The starting design is a nanobody (VHH) of 123 residues, modelled against the small acid-soluble spore protein Tlp from Bacillaceae.

Target sequence: MVSKRDDRSDNAEKLSKIIQDTKENIHDSEASLEFTDSDLQKKAIQDKNQRRKHSIQALENEVKDETKQ

Starting design: QVQLQESGGGLVQAGGSLRLSCAASGQTFSVRYMGWFRQAPGKEREFVALIRLRRGTTYYADSVQGRFTISRDNAETTVYLQMNSLKPEDTAVYYCAAMDDPYYLRPEYVDYWGQGTQVTVSS

Predicted structure:
């Protein structure tokens, strides 16, 4: 289970930077699929990128909540 | 399998400085981030600093921003934490951490830990 952050000492700027880094990690991993021969390794990369996308959505929702205050 | 080796901890007077080092070895190709967490007695392990090895992007806890600086060597296998203007509140065991994504900057998402090095700041 991925828990959301409740600690208001983190600001929207830090969360947005994490989001950007994670998007770049997805991009880099997708580029590596072209050079990956193993179906097992391809699936592992794709599964990890799905988890990254899920965490980005959760962080984007947290940033939205932070900026409403 | 990644091994992390910390060094540089010790005793220092308040206002002083200390530099921690952490060297990574083993299968480091999947490690994108290295950094530091700390744990004071009776408290939870908390984030201190993180650096994105390839691009140099840094993150800092609010409590250390402006006083601590994380950096890396050219080989991107060793990270350093320069700790300036140390306070008694900085007293803790400092753990080197390695991970593939920053997630929420929380210890449950760290992939590899060092054994820790004690930093003690006396008043």
């Amino acid at each position: 289970m991925v828990s959301k952050r409740d600690d208001r000492s983190d600001n929207a700027e830090k969360l947005s930077k994490i989001i950007q880094d994670t998007k770049e990690n997805i991009h880099d991993s997708e580029a590596s699929l072209e050079f990956t021969d193993s179906d097992l390794q391809k699936k592992a990369i794709q599964d990890k990128n799905q988890r990254r996308k899920h965490s980005i959505q959760a962080l984007e929702n947290e940033v939205k909540d932070e900026t409403k205050q | 399998q990644v091994q992390l080796q910390e060094s540089g901890g010790g005793l220092v007077q308040a206002g002083g400085s200390l530099r921690l080092s952490c060297a990574a070895s083993g299968q480091t190709f999947s490690v994108r981030y290295m950094g530091w967490f700390r744990q004071a007695p009776g408290k939870e392990r908390e984030f201190v600093a993180l650096i994105r090895l390839r691009r140099g992007t840094t993150y800092y806890a609010d409590s250390v921003q402006g006083r601590f600086t994380i950096s890396r060597d050219n080989a991107e296998t060793t990270v350093y934490l320069q700790m300036n203007s140390l306070k008694p509140e900085d007293t803790a065991v400092y753990y080197c951490a390695a991970m593939d994504d920053p997630y929420y900057l929380r210890p449950e998402y760290v992939d590899y830990w060092g054994q820790g090095t004690q930093v003690t700041v006396s008043s």

All structures and binding changes here are computational predictions, not measurements. Residues are numbered sequentially along each chain, without an antibody numbering scheme.

The nanobody sits against the target's helices. Its CDR1 and CDR2 meet a polar patch formed by target Asp21, Glu24 and Asn25, while framework Tyr60 and Asp62 hold target Lys14. CDR3 sets acidic side chains against target Lys48 and Arg52, and nonpolar ones against target Ile18 and Leu59.

The first mutant is Y33V+D101N. Binder Tyr33 hydrogen-bonds to target Asp21 and Asn25, and binder Asp101 hydrogen-bonds to that asparagine and forms a salt bridge with target Arg52. The mutant ranks far worse than the start and has no reliable binding pose. Loss of the hydroxyl, the charge or both may be responsible.

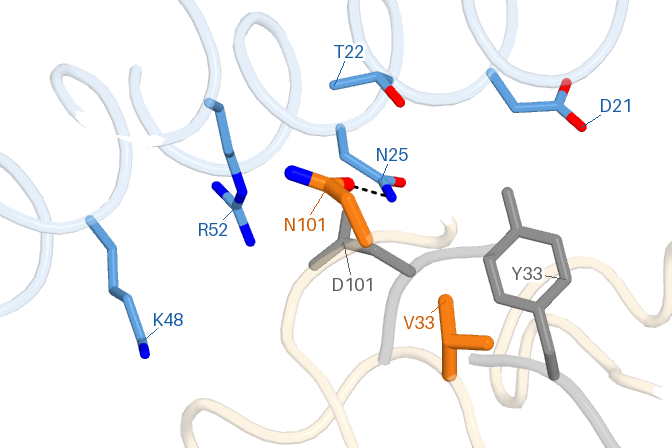
Y33V+D101N near target Asp21, Asn25 and Arg52, with old side chains in gray, new ones in orange and target residues in blue. Only one of the repeated predictions is pictured each time, with dashes for its possible hydrogen bonds; only those that persist from model to model count as bonds in the text.

R52K replaces the binder's CDR2 arginine, which lies against target Asp21 and Glu24, forms salt bridges with both and hydrogen-bonds to target Asn25. The calculation favors it, and it becomes the best design so far. Lysine keeps the salt bridges and hydrogen bond with less packing, so its slimmer tip may fit more easily.

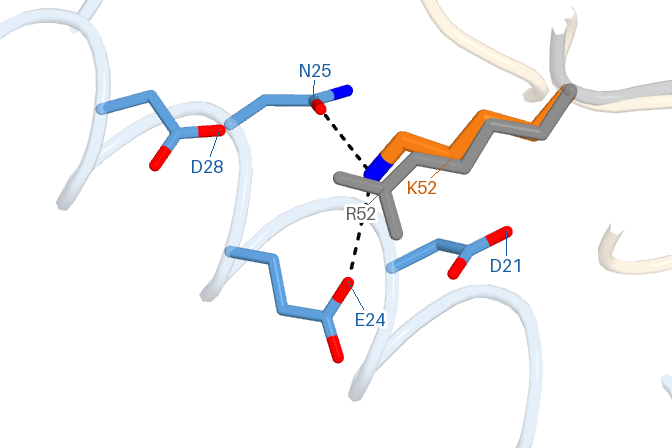
R52K with target Asp21, Glu24 and Asn25.

T57R+D101E changes binder Thr57, now only grazing target Lys17 and Asp21, and binder Asp101, the partner of target Asn25 and Arg52. It is inferior by the score to the best design so far. Arg57 adds salt bridges to target Asp21 and Glu24, and Glu101 keeps the aspartate's partners, so the contacts do not explain the decline.

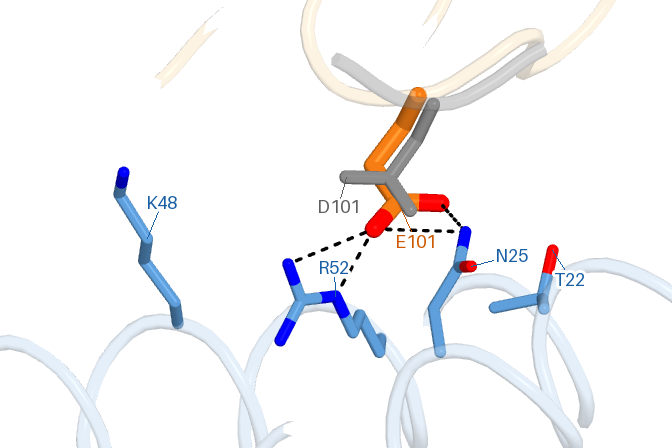
D101E with target Asn25, Lys48 and Arg52.

P102F replaces a CDR3 proline that rests on target Ile18. This mutant ranks worse. Phenylalanine still meets the isoleucine, but binder Leu105 loses it, and binder Tyr59 and Tyr60 lose hydrogen bonds to target Lys17 and Lys14. The larger ring probably shifts the binder.

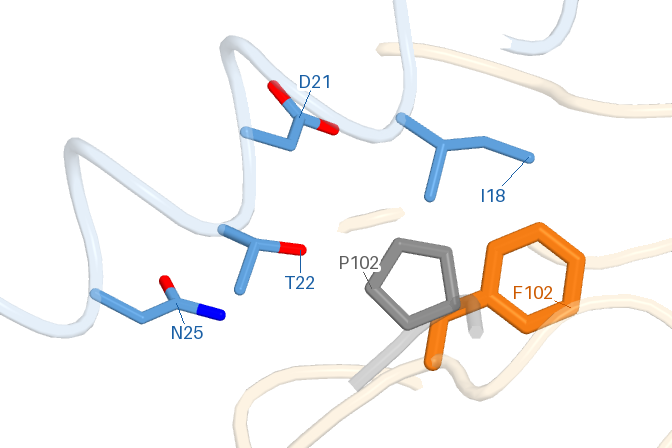
P102F with target Ile18, Asp21 and Thr22.

Y33F removes only the hydroxyl of binder Tyr33, which hydrogen-bonds to target Asp21 and Asn25. The calculation strongly disfavors it, and no dependable pose emerges. Since the ring remains, those hydrogen bonds appear central to positioning the nanobody.

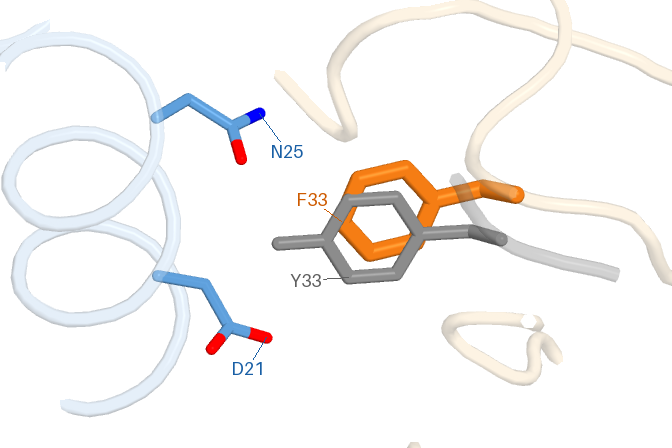
Y33F with target Asp21 and Asn25.

In Y104A+L105F, the binder tyrosine being replaced touches target Leu59, and the leucine touches target Lys14 and Ile18. The pair ranks worse. Ala104 makes only faint contact, Phe105 retains just the isoleucine, and binder Tyr59 loses its hydrogen bond to the target Lys17 backbone. Reduced nonpolar coverage is a plausible cause.

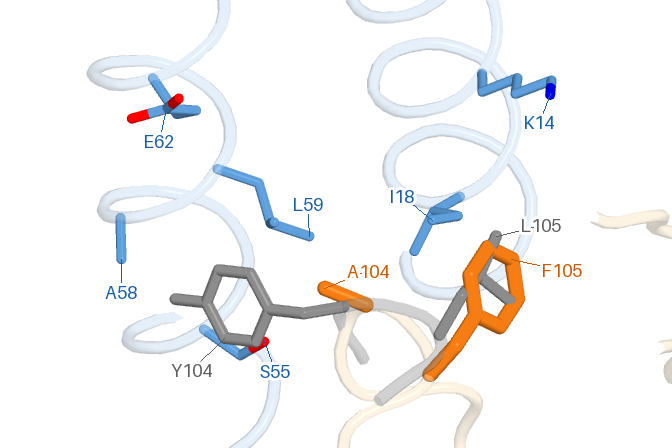
Y104A+L105F with target Lys14, Ile18 and Leu59.

R32I+D101F changes binder Arg32, which hydrogen-bonds to target Ser29 near the like-charged target Arg52, and binder Asp101, which pairs with that target arginine. The result is far inferior by the score, with no trustworthy pose. Any relief of repulsion is probably outweighed by placing nonpolar groups against polar partners.

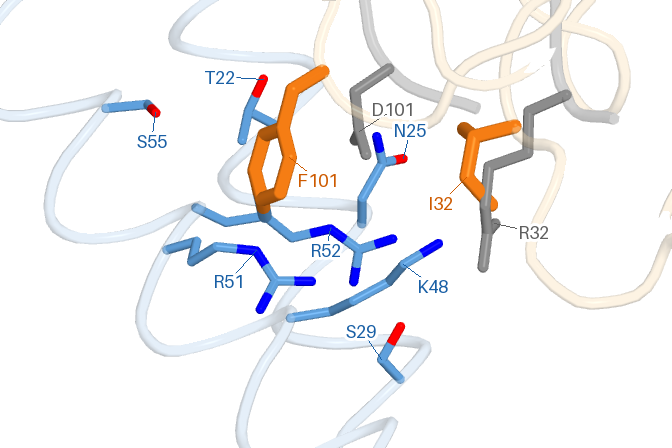
R32I+D101F with target Asn25, Ser29 and Arg52.

P102F+Y104N alters the binder residues touching target Ile18 and Leu59, respectively. It is disfavored by the calculation. Phe102 keeps the isoleucine, but Asn104 finds no lasting partner and binder Leu105 loses target Ile18. Around target Asp21, binder Arg55 and Thr57 gain contacts while Tyr33 and Lys52 lose their polar links, suggesting a shifted pose.

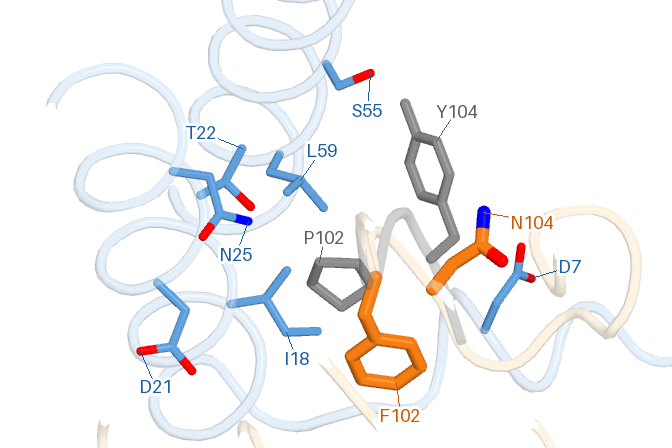
P102F+Y104N with target Ile18, Asp21 and Leu59.

K52S shortens the binder lysine that engages target Asp21, Glu24 and Asn25. The ranking is essentially unchanged, and the lysine is retained. Serine hardly reaches the target, but binder Arg55 gains a salt bridge and a hydrogen bond to target Asp21, which may compensate.

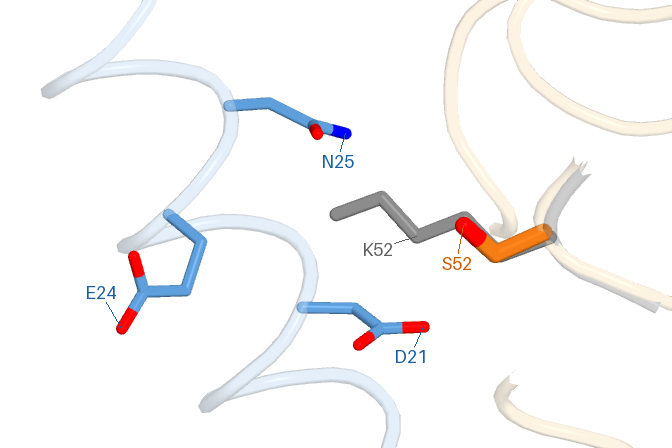
K52S with target Asp21, Glu24 and Asn25.

D100E lengthens the binder aspartate that forms salt bridges with target Lys48 and Arg52. The mutant ranks worse. Glutamate makes the same contacts, which leaves the result unexplained, although a more flexible side chain may cost more to hold in place.

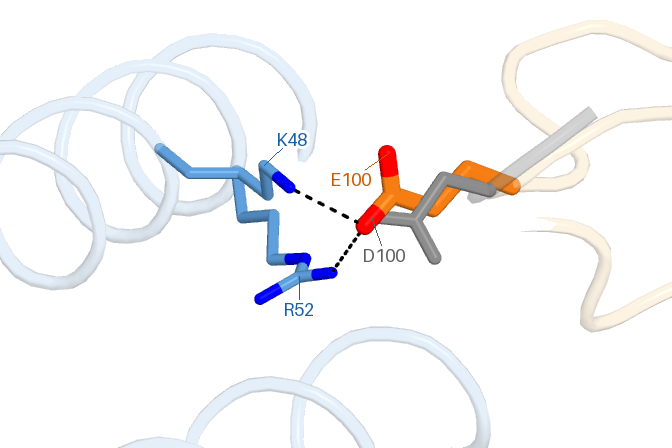
D100E with target Lys48 and Arg52.

Y104W enlarges the CDR3 ring that lies on target Leu59. It is superior by the score and is carried forward with R52K. Tryptophan keeps that leucine and also reaches target Arg5, Ala58 and Glu62. The broader ring probably buries more of this partly nonpolar surface.

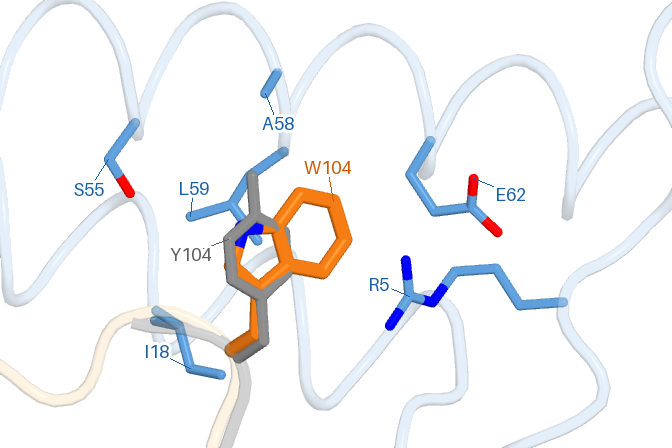
Y104W with target Arg5, Ala58, Leu59 and Glu62.

K52L puts leucine in place of the binder lysine linked to target Asp21, Glu24 and Asn25. The calculation disfavors it. Leucine only brushes the aspartate, and binder Arg55 gains none of the contacts seen with serine. The lost polar interactions apparently go uncompensated.

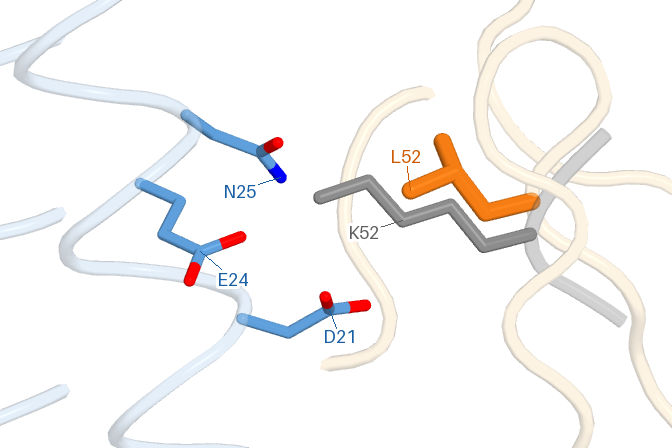
K52L with target Asp21, Glu24 and Asn25.

D100H removes the binder carboxylate paired with target Lys48 and Arg52. It ranks below the best design so far. Histidine makes only glancing contact with those residues and target Asn25, and the missing salt bridges are the likely cost.

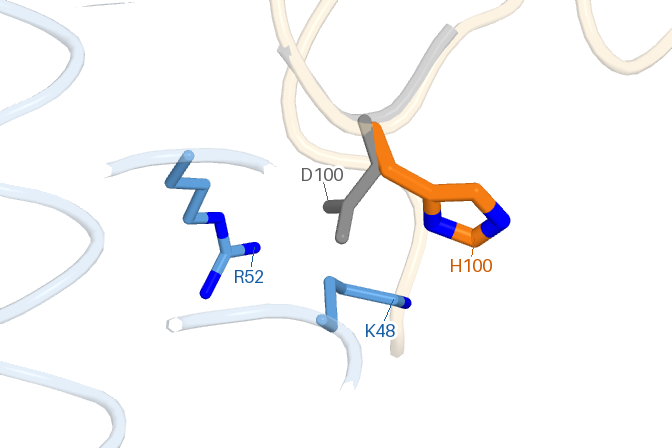
D100H with target Lys48 and Arg52.

T58I+Y103H changes binder Thr58, whose backbone hydrogen-bonds to target Lys17, and binder Tyr103, which touches target Ser55. The mutant ranks better, and both substitutions are kept. Ile58 preserves the backbone bond, while His103 lightly skims target Ile18 and Leu59. Binder Lys52 and Tyr59 settle against target Asp21, though Tyr59 loses its hydrogen bond to the target Lys17 backbone. Closer packing may help, but neither substitution can be credited alone.

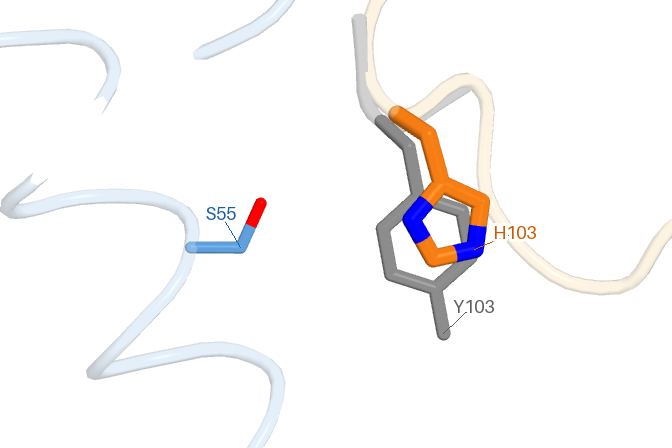
Y103H with target Ser55.

Y33R offers a positive charge in place of the binder tyrosine that hydrogen-bonds to target Asp21 and Asn25. It is far inferior by the score, and the model cannot place it with confidence. Despite the acidic surroundings, a flexible arginine apparently cannot replace a hydroxyl held on a rigid ring.

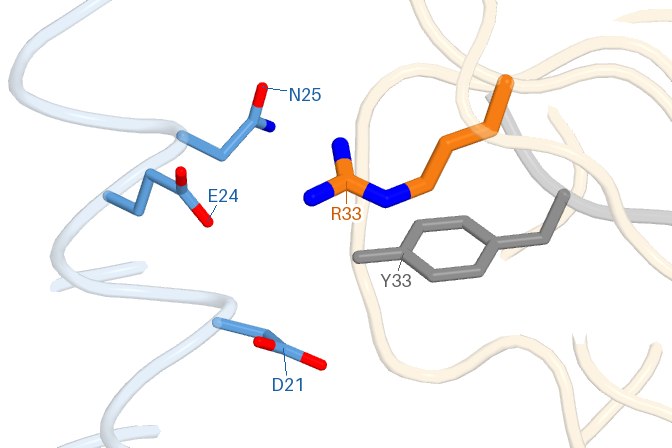
Y33R with target Asp21, Glu24 and Asn25.

Y59E replaces the binder tyrosine that lies across target Lys17, Ile18 and Asp21 and hydrogen-bonds to the aspartate. This substitution ranks far worse. Glutamate scarcely meets target Lys14 and Lys17, and binder Lys52 and Arg55 lose salt bridges to target Asp21 and Asp28, respectively. Losing the ring and adding an acid near target Asp21 probably both hurt.

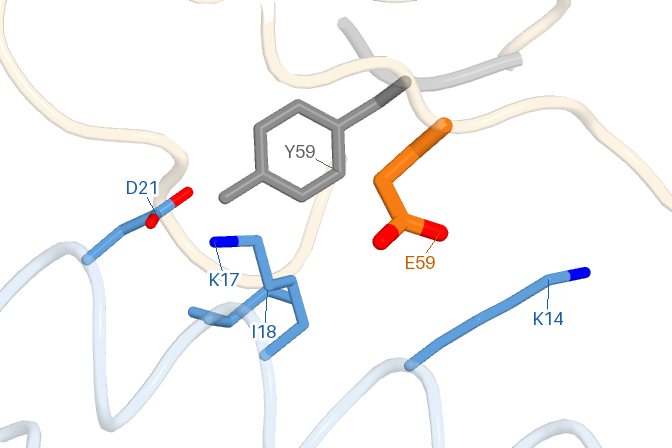
Y59E with target Lys14, Lys17, Ile18 and Asp21.

D100P+L105A changes binder Asp100, paired with target Lys48 and Arg52, and binder Leu105, which contacts target Lys14 and Ile18. The calculation strongly disfavors the pair and yields no credible pose. Lost charge, lost packing and a proline constraint on CDR3 could each contribute.

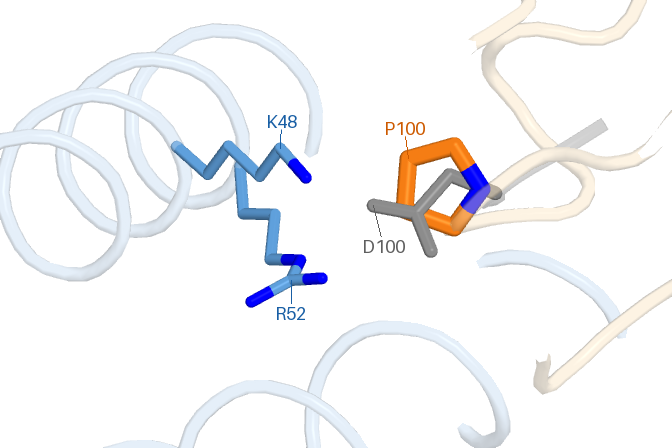
D100P with target Lys48 and Arg52.

The best design overall is R52K+T58I+Y103H+Y104W. It ranks far better than the start, and its interface is predicted with moderate confidence.

Final design: QVQLQESGGGLVQAGGSLRLSCAASGQTFSVRYMGWFRQAPGKEREFVALIKLRRGTIYYADSVQGRFTISRDNAETTVYLQMNSLKPEDTAVYYCAAMDDPHWLRPEYVDYWGQGTQVTVSS

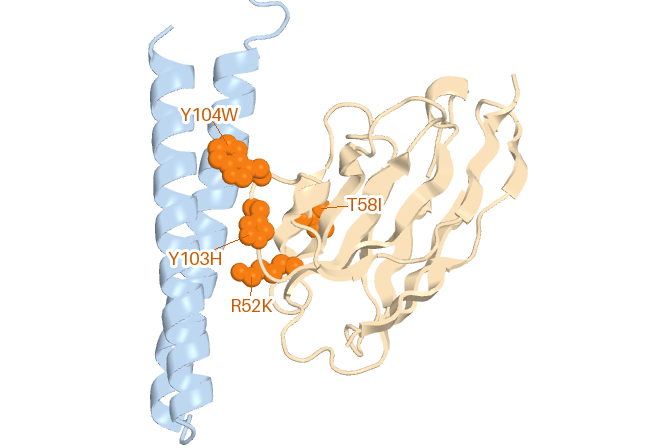
The final complex, with the target in pale blue, the binder in pale orange and side chains that differ from the start as orange spheres.

The predictions favor a binder that anchors on target Asp21 and Asn25 through Tyr33, with Tyr59 covering target Lys17, Ile18 and Asp21. At binder position 52, lysine suits the acidic patch and serine is tolerated, while binder Arg55 pairs with target Glu24 and Asp28. Target Lys48 and Arg52 are best met by aspartate at binder position 100. Binder Asp101 also appears useful, although it is never changed alone.

On the more nonpolar surface, the calculation favors compact Pro102 against target Ile18 and a large aromatic at binder position 104, where the final tryptophan covers target Leu15, Ala58, Leu59 and Glu62. Binder Leu105 adds packing on target Lys14 and Ile18, and Ile58 and His103 are supported only as a pair. The predictions argue against replacing Tyr33, even with phenylalanine, and against an acid at binder position 59, leucine at 52, a bulky ring at 102, or a longer or uncharged side chain at 100.